Editing a nanobody against an Abiotrophia UPF0302 domain-containing protein

The surface in question is mostly helical, with a short stretch of loop, and it mixes aromatic and aliphatic side chains with polar and charged ones. It belongs to a UPF0302 domain-containing protein from Abiotrophia, and the sequence may be just one domain of it. All structures and outcomes here are a prediction model's presumably sensible guesses, not measurements.

The target: MINKHQRKRQFIAWLLQHYRHANPTVNYFLEFLMVQPDYIQYVEFSDQVEYASHGVYISYVEQTAVPFRYYKEGKSYSSCEQAFHDLRLNAQGAQPVTFYIELNIPDYIATLYRYDLFTQPDYLPEDSAFLDQLEMGLTQVTRQVRRKQLKEQVDLALDQGAFDIVNQLLNQLEELEGHDQDY

The starting nanobody: QLQLVESGGGLVQAGGSLRLSCTASGFNNPAGWFRQGPGKEREFVASISPLGYFTYYADSVKGRFTISRDNAKNTLYLQMNSLKSEDTAVYYCAAIDPRRPFDMRSPESYNYWGKGTRVTVSS

Predicted structure:
């Protein structure tokens, strides 16, 4: 298994090959993370980062009203330079904290699961109704991603002639679909 | 600490081409080219991100100039085609210290500068 730093670098390399942000500082910020292990180790990819103590939202939607946002302890900034500055200071500090990045790109969550990089938000408000809705949404997305991964693994196992593995994967796929219907 | 050394400048006829090079030990910074014509302020020409994923050009050189880099050789290049008399200037290689906020198009963001190489375009 490739370690997490390498997976983060591979994901960012994939991102930079497919997307160009209108703000040059955002493009450089992401490229900088690829070459700086001192900083990338404090970066995780997640969702709803506006609730994190240090959240970075980056949108690649054309003409979006919010192409970039940095959330810091309940305040927000439009400046990527501020986020970059704070990340560098964090890496030099005595008790570094995690910065959470969210990207608005197609298939974001599925792509993160493919790299084994999605980090569960540990910063969401304690509202039981909200947490229940979030769990249902995450469960649905997780089931879709897992279903796709199992189908890809079945195809790979068939190509390799590993029929014992195919049977195990098909059983897991059937259990996943039955579980969804019962609950 | 980063010492940038330019080469490749010279005299060229209008419509001609010239390739500038810039080398430095451990050259993995965001980097670019600026130029200063006679009696003018230094202006942005082109810049390139450390891994080359992104390039930026002044409008006056788009389509004619190409910035590139070879990190294995620690070298930055500026290929200048279809040269015009207004391209006559001293060309400077520059690099950014990425430990502070910066803008790759702004000369104020560049911390390291070469001594420059002269390009003269005769009409």
């Amino acid at each position: 298994m490739i370690n997490k730093h390498q997976r983060k670098r591979q994901f960012i390399a994939w991102l930079l090959q497919h997307y160009r942000h209108a703000n040059p500082t955002v493009n450089y910020f992401l490229e900088f993370l690829m070459v700086q292990p001192d900083y990338i180790q404090y970066v995780e990819f997640s969702d709803q980062v506006e609730y994190a103590s240090h959240g970075v939202y980056i949108s690649y939607v054309e003409q979006t009203a919010v192409p970039f946002r940095y959330y810091k302890e309940g305040k927000s900034y439009s400046s990527c330079e501020q986020a970059f500055h704070d990340l560098r200071l964090n890496a030099q500090g005595a008790q570094p904290v995690t910065f959470y990045i969210e990207l608005n790109i197609p298939d974001y969550i599925a792509t993160l699961y493919r790299y084994d990089l999605f980090t569960q938000p540990d910063y969401l408000p304690e509202d039981s109704a909200f947490l229940d809705q979030l769990e249902m949404g995450l469960t649905q997305v997780t089931r879709q991603v897992r279903r796709k991964q199992l189908k890809e693994q079945v195809d790979l196992a068939l190509d390799q002639g590993a029929f014992d593995i195919v049977n195990q994967l098909l059983n897991q796929l059937e259990e996943l679909e039955g579980h969804d219907q019962d609950y | 600490q980063l010492q940038l050394v330019e080469s490749g400048g010279g005299l060229v006829q209008a419509g001609g081409s010239l390739r500038l090079s810039c080398t430095a030990s451990g050259f993995n910074n965001p980097a670019g080219w600026f130029r200063q014509g006679p009696g003018k302020e230094r202006e942005f020409v082109a810049s390139i991100s450390p891994l080359g994923y992104f390039t930026y050009y002044a409008d006056s050189v788009k389509g004619r100039f190409t910035i590139s880099r070879d990190n294995a050789k620690n070298t930055l290049y500026l290929q200048m085609n279809s040269l015009k008399s207004e391209d006559t200037a001293v060309y400077y290689c520059a690099a950014i210290d990425p430990r502070r906020p910066f803008d790759m198009r702004s000369p104020e963001s560049y911390n390291y500068w070469g001594k420059g190489t002269r390009v003269t375009v005769s009409s």

Numbering runs sequentially along each chain, without an antibody scheme. Every edit is to the binder, in or beside its binding loops, CDR1 to CDR3. Each round is compared with the working design, the best so far. We begin with a nanobody that cannot be placed reliably on the target.

Q: Binder S49, in CDR2, has no known partner yet. What does S49N, a change to a larger amide, do?

A: It ranks worse and is dropped. The placement stays uncertain, so no contact explains why.

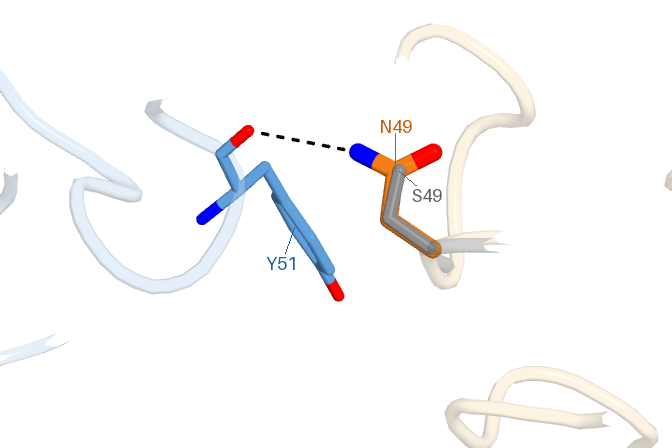
S49N near target Y51, with the old binder laid onto the new pose, the old side chain gray, the new one orange and target residues blue. Dashes in these pictures mark polar contacts in a single prediction; the text follows the consensus of the predictions, so the two can differ.

Q: F54, in the same binder loop, also lacks defined contacts. What if F54D trades its ring for a small acid?

A: The predicted effect is negative, and phenylalanine stays. Again there is no dependable structure to interpret.

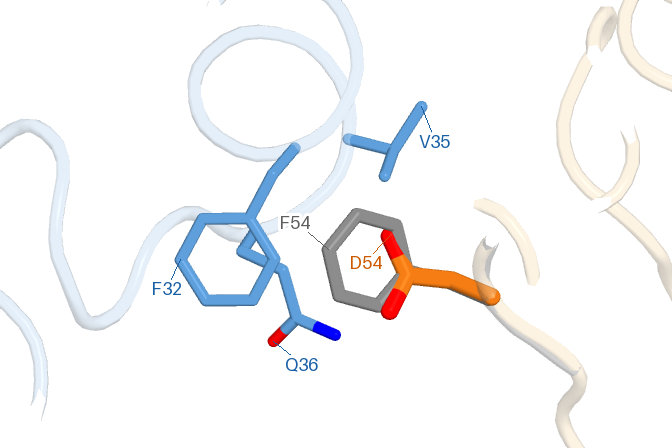
F54D near target F32, V35 and Q36, with the old binder laid onto the new pose.

Q: Back at the unplaced serine, how does S49T fare, keeping the hydroxyl and adding a methyl?

A: It ranks better and becomes the working design. The binder now has a defined pose, with T49 hydrogen-bonded to E31 on a target helix. Threonine's branch may hold the hydroxyl toward the acid in a way that neither serine nor asparagine matches.

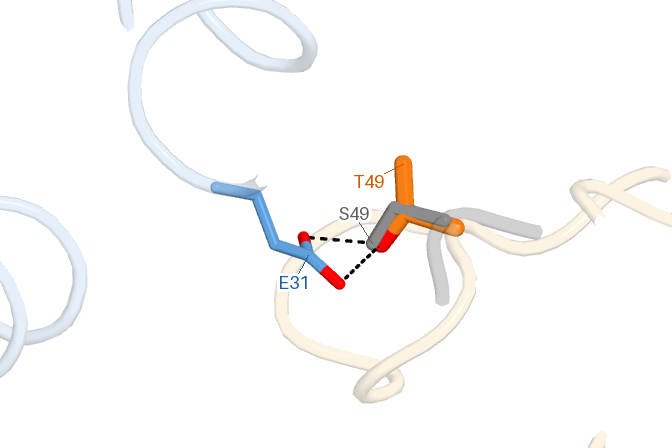
S49T beside target E31.

Q: Binder P30, in CDR1, rests on target Y28. Binder F54 lies against target L16, R20 and N27, and its neighbour T55 has a backbone hydrogen bond to that arginine. What comes of enlarging all three with P30L/F54W/T55Y?

A: The variant is expected to be a weaker binder and is set aside. Its pose is uncertain. Crowding is plausible, but no single edit can be blamed.

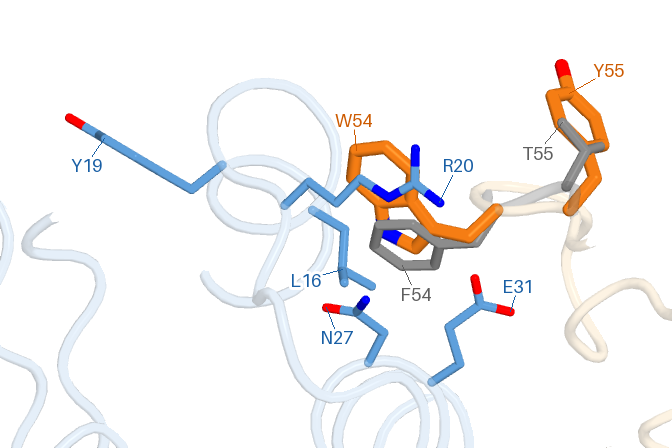
F54W and T55Y with target L16, Y19, R20, N27 and E31.

Q: In CDR3, R99 makes a backbone hydrogen bond to target R88, and binder F102 leans on target Y28. What happens when F54Q/R99Q/F102Y changes both, along with the ring over target L16?

A: It ranks far worse, and we keep the working design. No reliable pose remains. Lost ring packing at position 54 could contribute, though the edits cannot be separated.

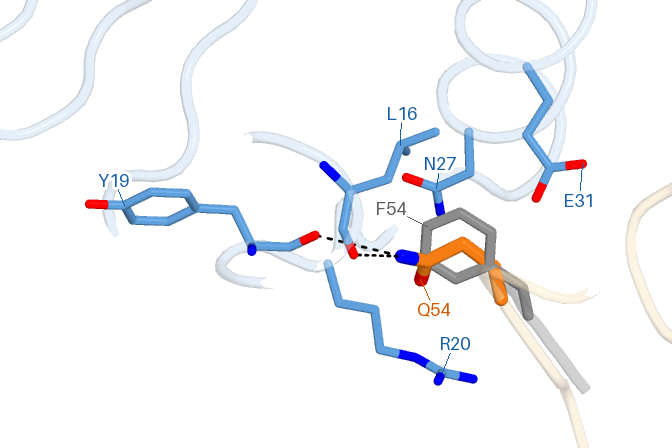
F54Q with target L16, Y19, R20, N27 and E31.

Q: Binder L51 nestles against target E31, M34 and V35, with a backbone hydrogen bond to E31. What about L51N, similar in size but polar?

A: This edit is predicted to be severely damaging, so leucine stays. The binder loses its defined placement. Probably this patch of helix needs a nonpolar cover, and an amide is costly to bury there.

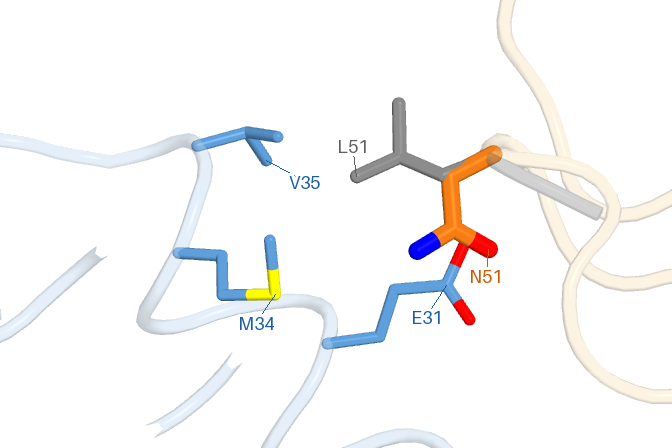
L51N laid onto the earlier design's pose, with target E31, M34 and V35.

Q: Binder Y53 spans target L16, Q17, E31 and M34. Y53L/F54L/R99H turns it and the adjoining ring into leucines, and changes the residue bonded to target R88. Where does that rank?

A: Far worse, and it is discarded. The pose becomes unreliable. Leucines may cover this face less well than flat rings, but the histidine could also be responsible.

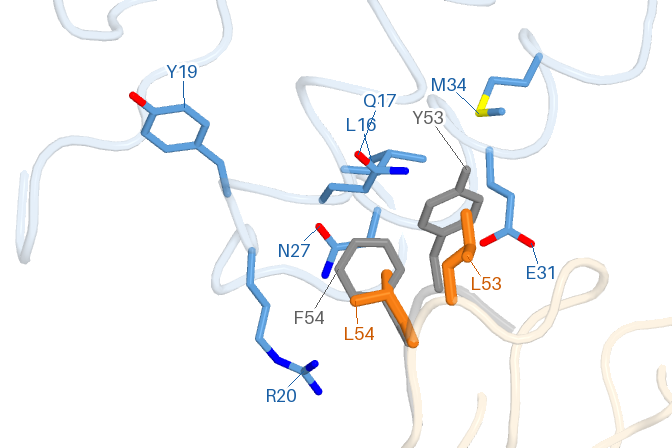
Y53L and F54L laid onto the earlier design's pose, with target residues including L16, R20, E31 and M34.

Q: Binder F54 still sits on target L16, R20 and N27, while M104 in CDR3 has no lasting contact. What do you expect of F54H/M104F?

A: The predicted effect is positive, and both edits go forward. H54 keeps those packing partners and adds a hydrogen bond to the backbone of target L16, while F104 reaches target P24. A polar ring may suit the first site and a nonpolar ring the second, although this round cannot divide the credit.

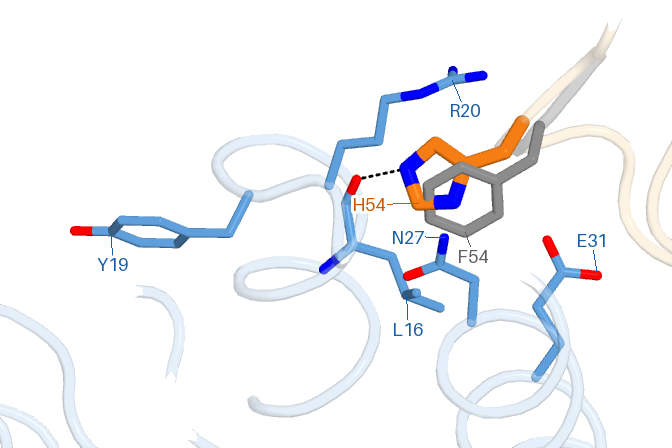
F54H with target L16, Y19, R20, N27 and E31.

Q: Next along CDR3, R105 makes no consistent contact. Does R105Y change anything?

A: The ranking is about the same, so the edit is not adopted. Y105 meets target P24, and binder H54 gains a hydrogen bond to target N27. Extra contacts do not always bring a predicted gain.

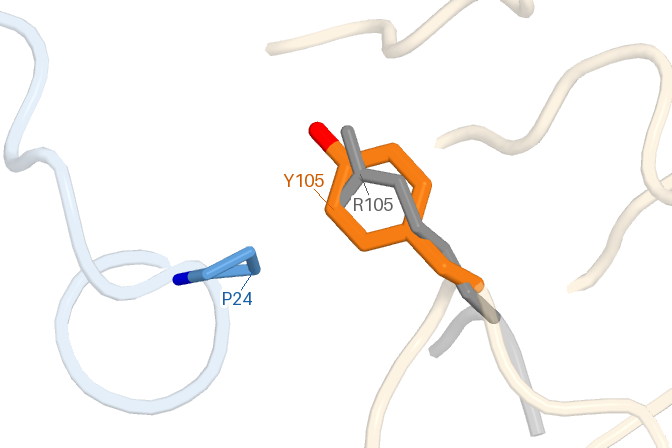
R105Y beside target P24.

Q: Binder Y53 now covers target A13, L16, Q17, E31 and M34, with a backbone hydrogen bond to E31. How does Y53R do, putting a positive charge near that acid?

A: It is expected to be a much weaker binder, and tyrosine remains. The variant has no trustworthy pose. A possible salt bridge seems a poor exchange for a broad ring over partly nonpolar ground.

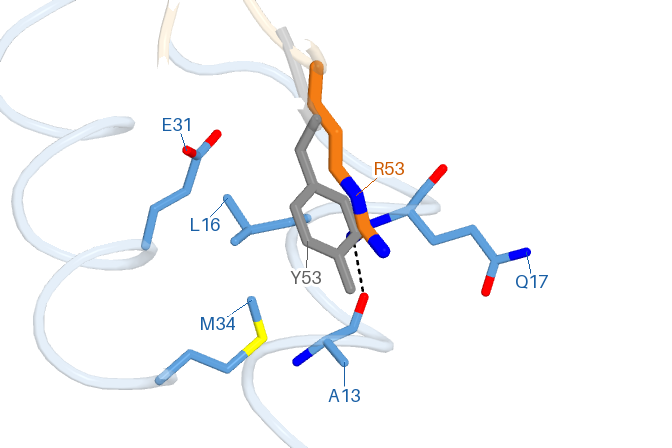
Y53R with target A13, L16, Q17, E31 and M34.

Q: Binder R99 now only grazes target R88, binder F102 lies on target T25 and Y28, and binder R105 is still unengaged. What follows from R99F/F102S/R105Y?

A: The combination is predicted to be advantageous and becomes the working design. F99 presses against target F32 and R88, with a backbone hydrogen bond to the latter. S102 makes a backbone hydrogen bond to target T25, and Y105 covers target P24. Binder H54 gains a bond to target N27, and binder P98 exchanges packing on target Y28 for a backbone hydrogen bond. Since R105Y alone is neutral, the gain probably involves the other edits.

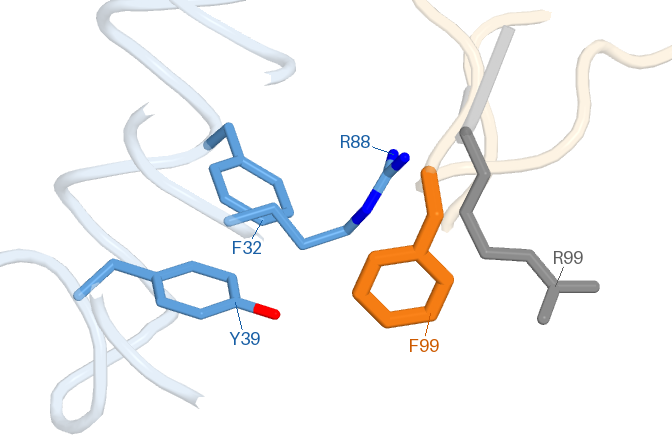
R99F with target F32, Y39 and R88.

Q: Binder S102 has that backbone bond to target T25. What if S102M makes the side chain long and nonpolar?

A: It is predicted to be tolerated, ranking about level, and serine stays. M102 loses the bond and just brushes target T25 and E81, which suggests that the bond is dispensable.

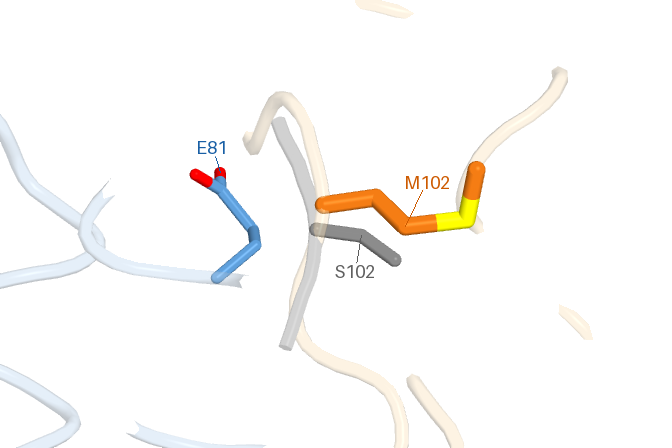
S102M near target E81.

Q: Besides its packing, binder H54 now hydrogen-bonds to target N27 and the backbones of target L16 and Y19. What does the reversal H54F do?

A: It ranks worse, so histidine is kept. Phenylalanine still touches target L16, R20 and N27 but makes none of those bonds. Nearby contacts shift too: binder T49 and Y53 lose some, while binder G52 gains a backbone bond to target E31. The ring nitrogens appear to be histidine's advantage.

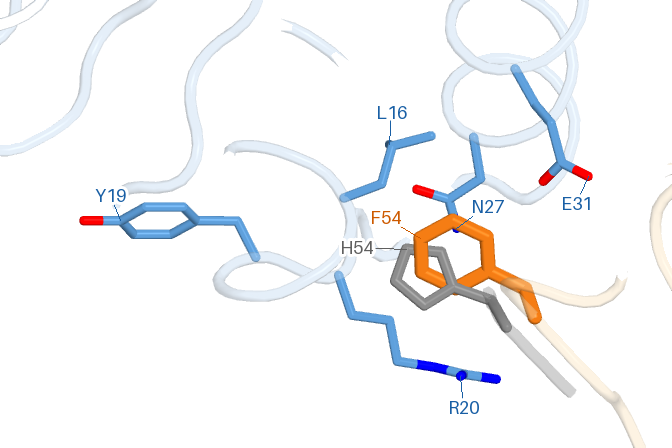
H54F with target L16, Y19, R20, N27 and E31.

Q: Y53R/H54F/R100N replaces the tyrosine spanning target A13 to M34, the hydrogen-bonding histidine, and a CDR3 arginine with no stable partner. How do these behave together?

A: The predicted effect is strongly negative, and none is retained. R53 holds on to target L16 and E31 but loses A13, Q17 and M34. F54 lacks histidine's bonds, and N100 scarcely reaches target R88. The thinner CDR2 contact is a likely cause, though R100N may add to it.

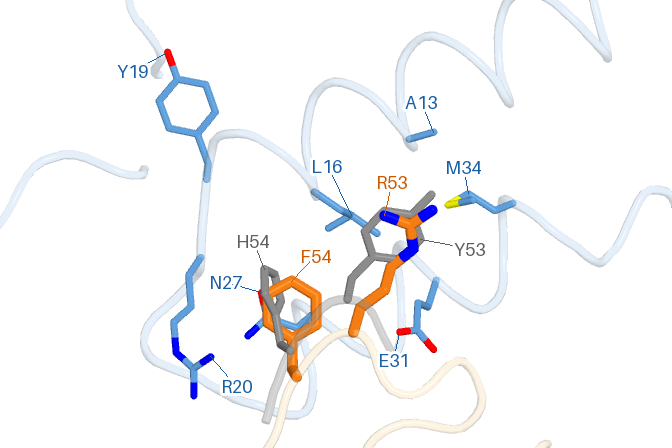
H54F and Y53R with target residues including A13, L16, N27, E31 and M34.

Q: Binder G52, between L51 and Y53, only skims target E31. What happens when G52S gives it a side chain?

A: This is expected to be a stronger binder, and we carry it forward. S52 hardly touches the target either, and the only new contact brings binder R100 close to the like charge of target R88. The contacts do not explain the gain; serine may reduce the loop's flexibility.

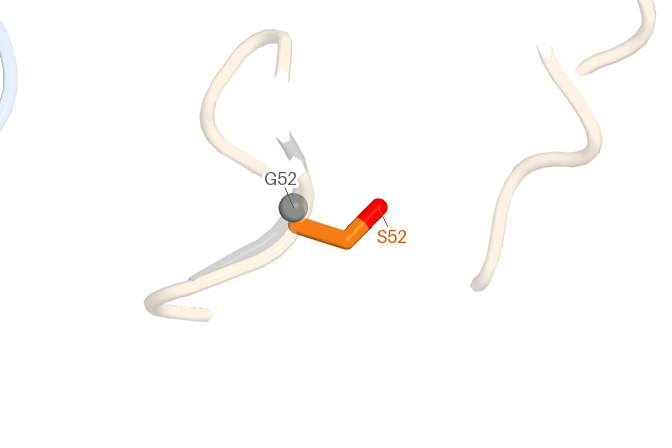
G52S, with no target residue close enough to draw.

Q: Binder R100 now sits near target R88, positive beside positive. What does removing its charge with R100L do?

A: The variant ranks far worse, so arginine stays. The pose is no longer dependable, which simple charge counting would not suggest. Perhaps arginine supports the loop's shape, but the contacts give no explanation.

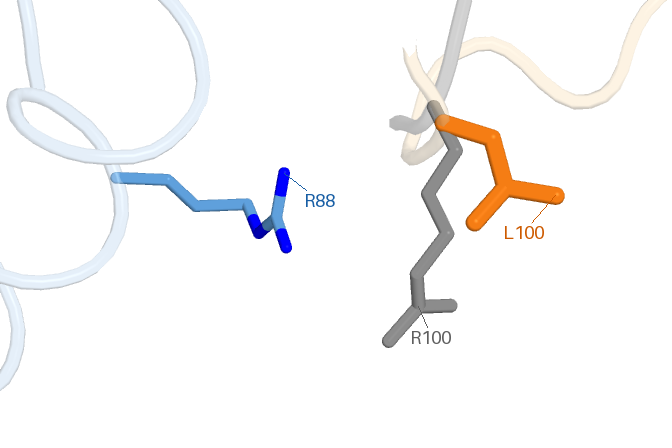
R100L laid onto the earlier design's pose, with target R88.

Q: Binder F99 lies against target F32 and R88. How does the smaller, still nonpolar F99V compare?

A: The predicted effect is negative, and the edit is dropped. V99 keeps the packing and backbone bond with target R88 but loses target F32, and binder R100 is no longer close to R88. The ring's reach probably matters.

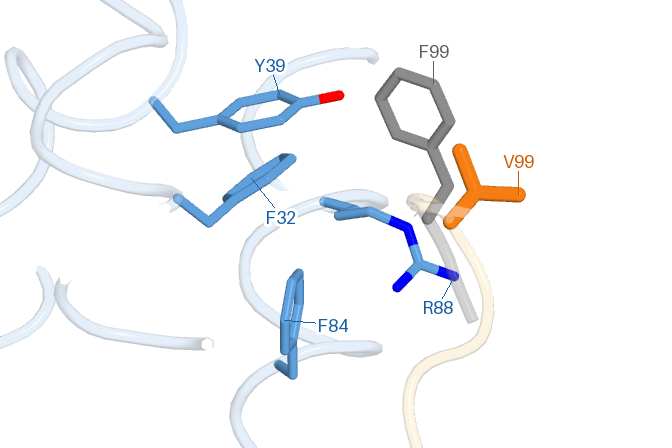
F99V with target F32, Y39, F84 and R88.

The best design overall carries S49T/G52S/F54H/R99F/F102S/M104F/R105Y. It ranks far better than the start, and its interface is predicted with confidence.

Its sequence: QLQLVESGGGLVQAGGSLRLSCTASGFNNPAGWFRQGPGKEREFVASITPLSYHTYYADSVKGRFTISRDNAKNTLYLQMNSLKSEDTAVYYCAAIDPFRPSDFYSPESYNYWGKGTRVTVSS

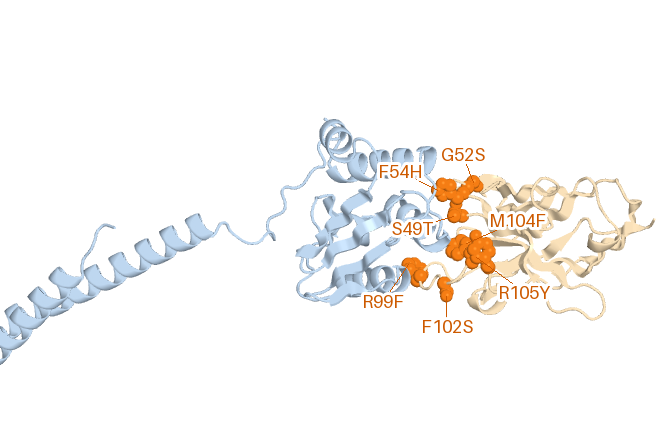
The whole final complex, with the target pale blue, the binder pale orange and side chains that differ from the start as orange spheres.

What, then, does this target want? In CDR2, the predictions favor threonine at 49 to bond with target E31, nonpolar leucine at 51 over target E31 and M34, and a broad tyrosine at 53. At 54 they favor histidine, which both packs and hydrogen-bonds around target L16, Y19 and N27. Serine is preferred to glycine at 52, for unclear reasons.

In CDR3, they favor an aromatic ring at 99 that reaches target F32 and R88, and arginine at 100 despite the nearby like charge. Position 102 accepts serine or methionine. Binder prolines 30, 50 and 101 surround target Y28, and binder Y56, F104 and Y105 cover target P24, though none is shown to help on its own. The predictions argue against asparagine at 49 or 51, arginine at 53, an acid at 54, valine at 99 and leucine at 100.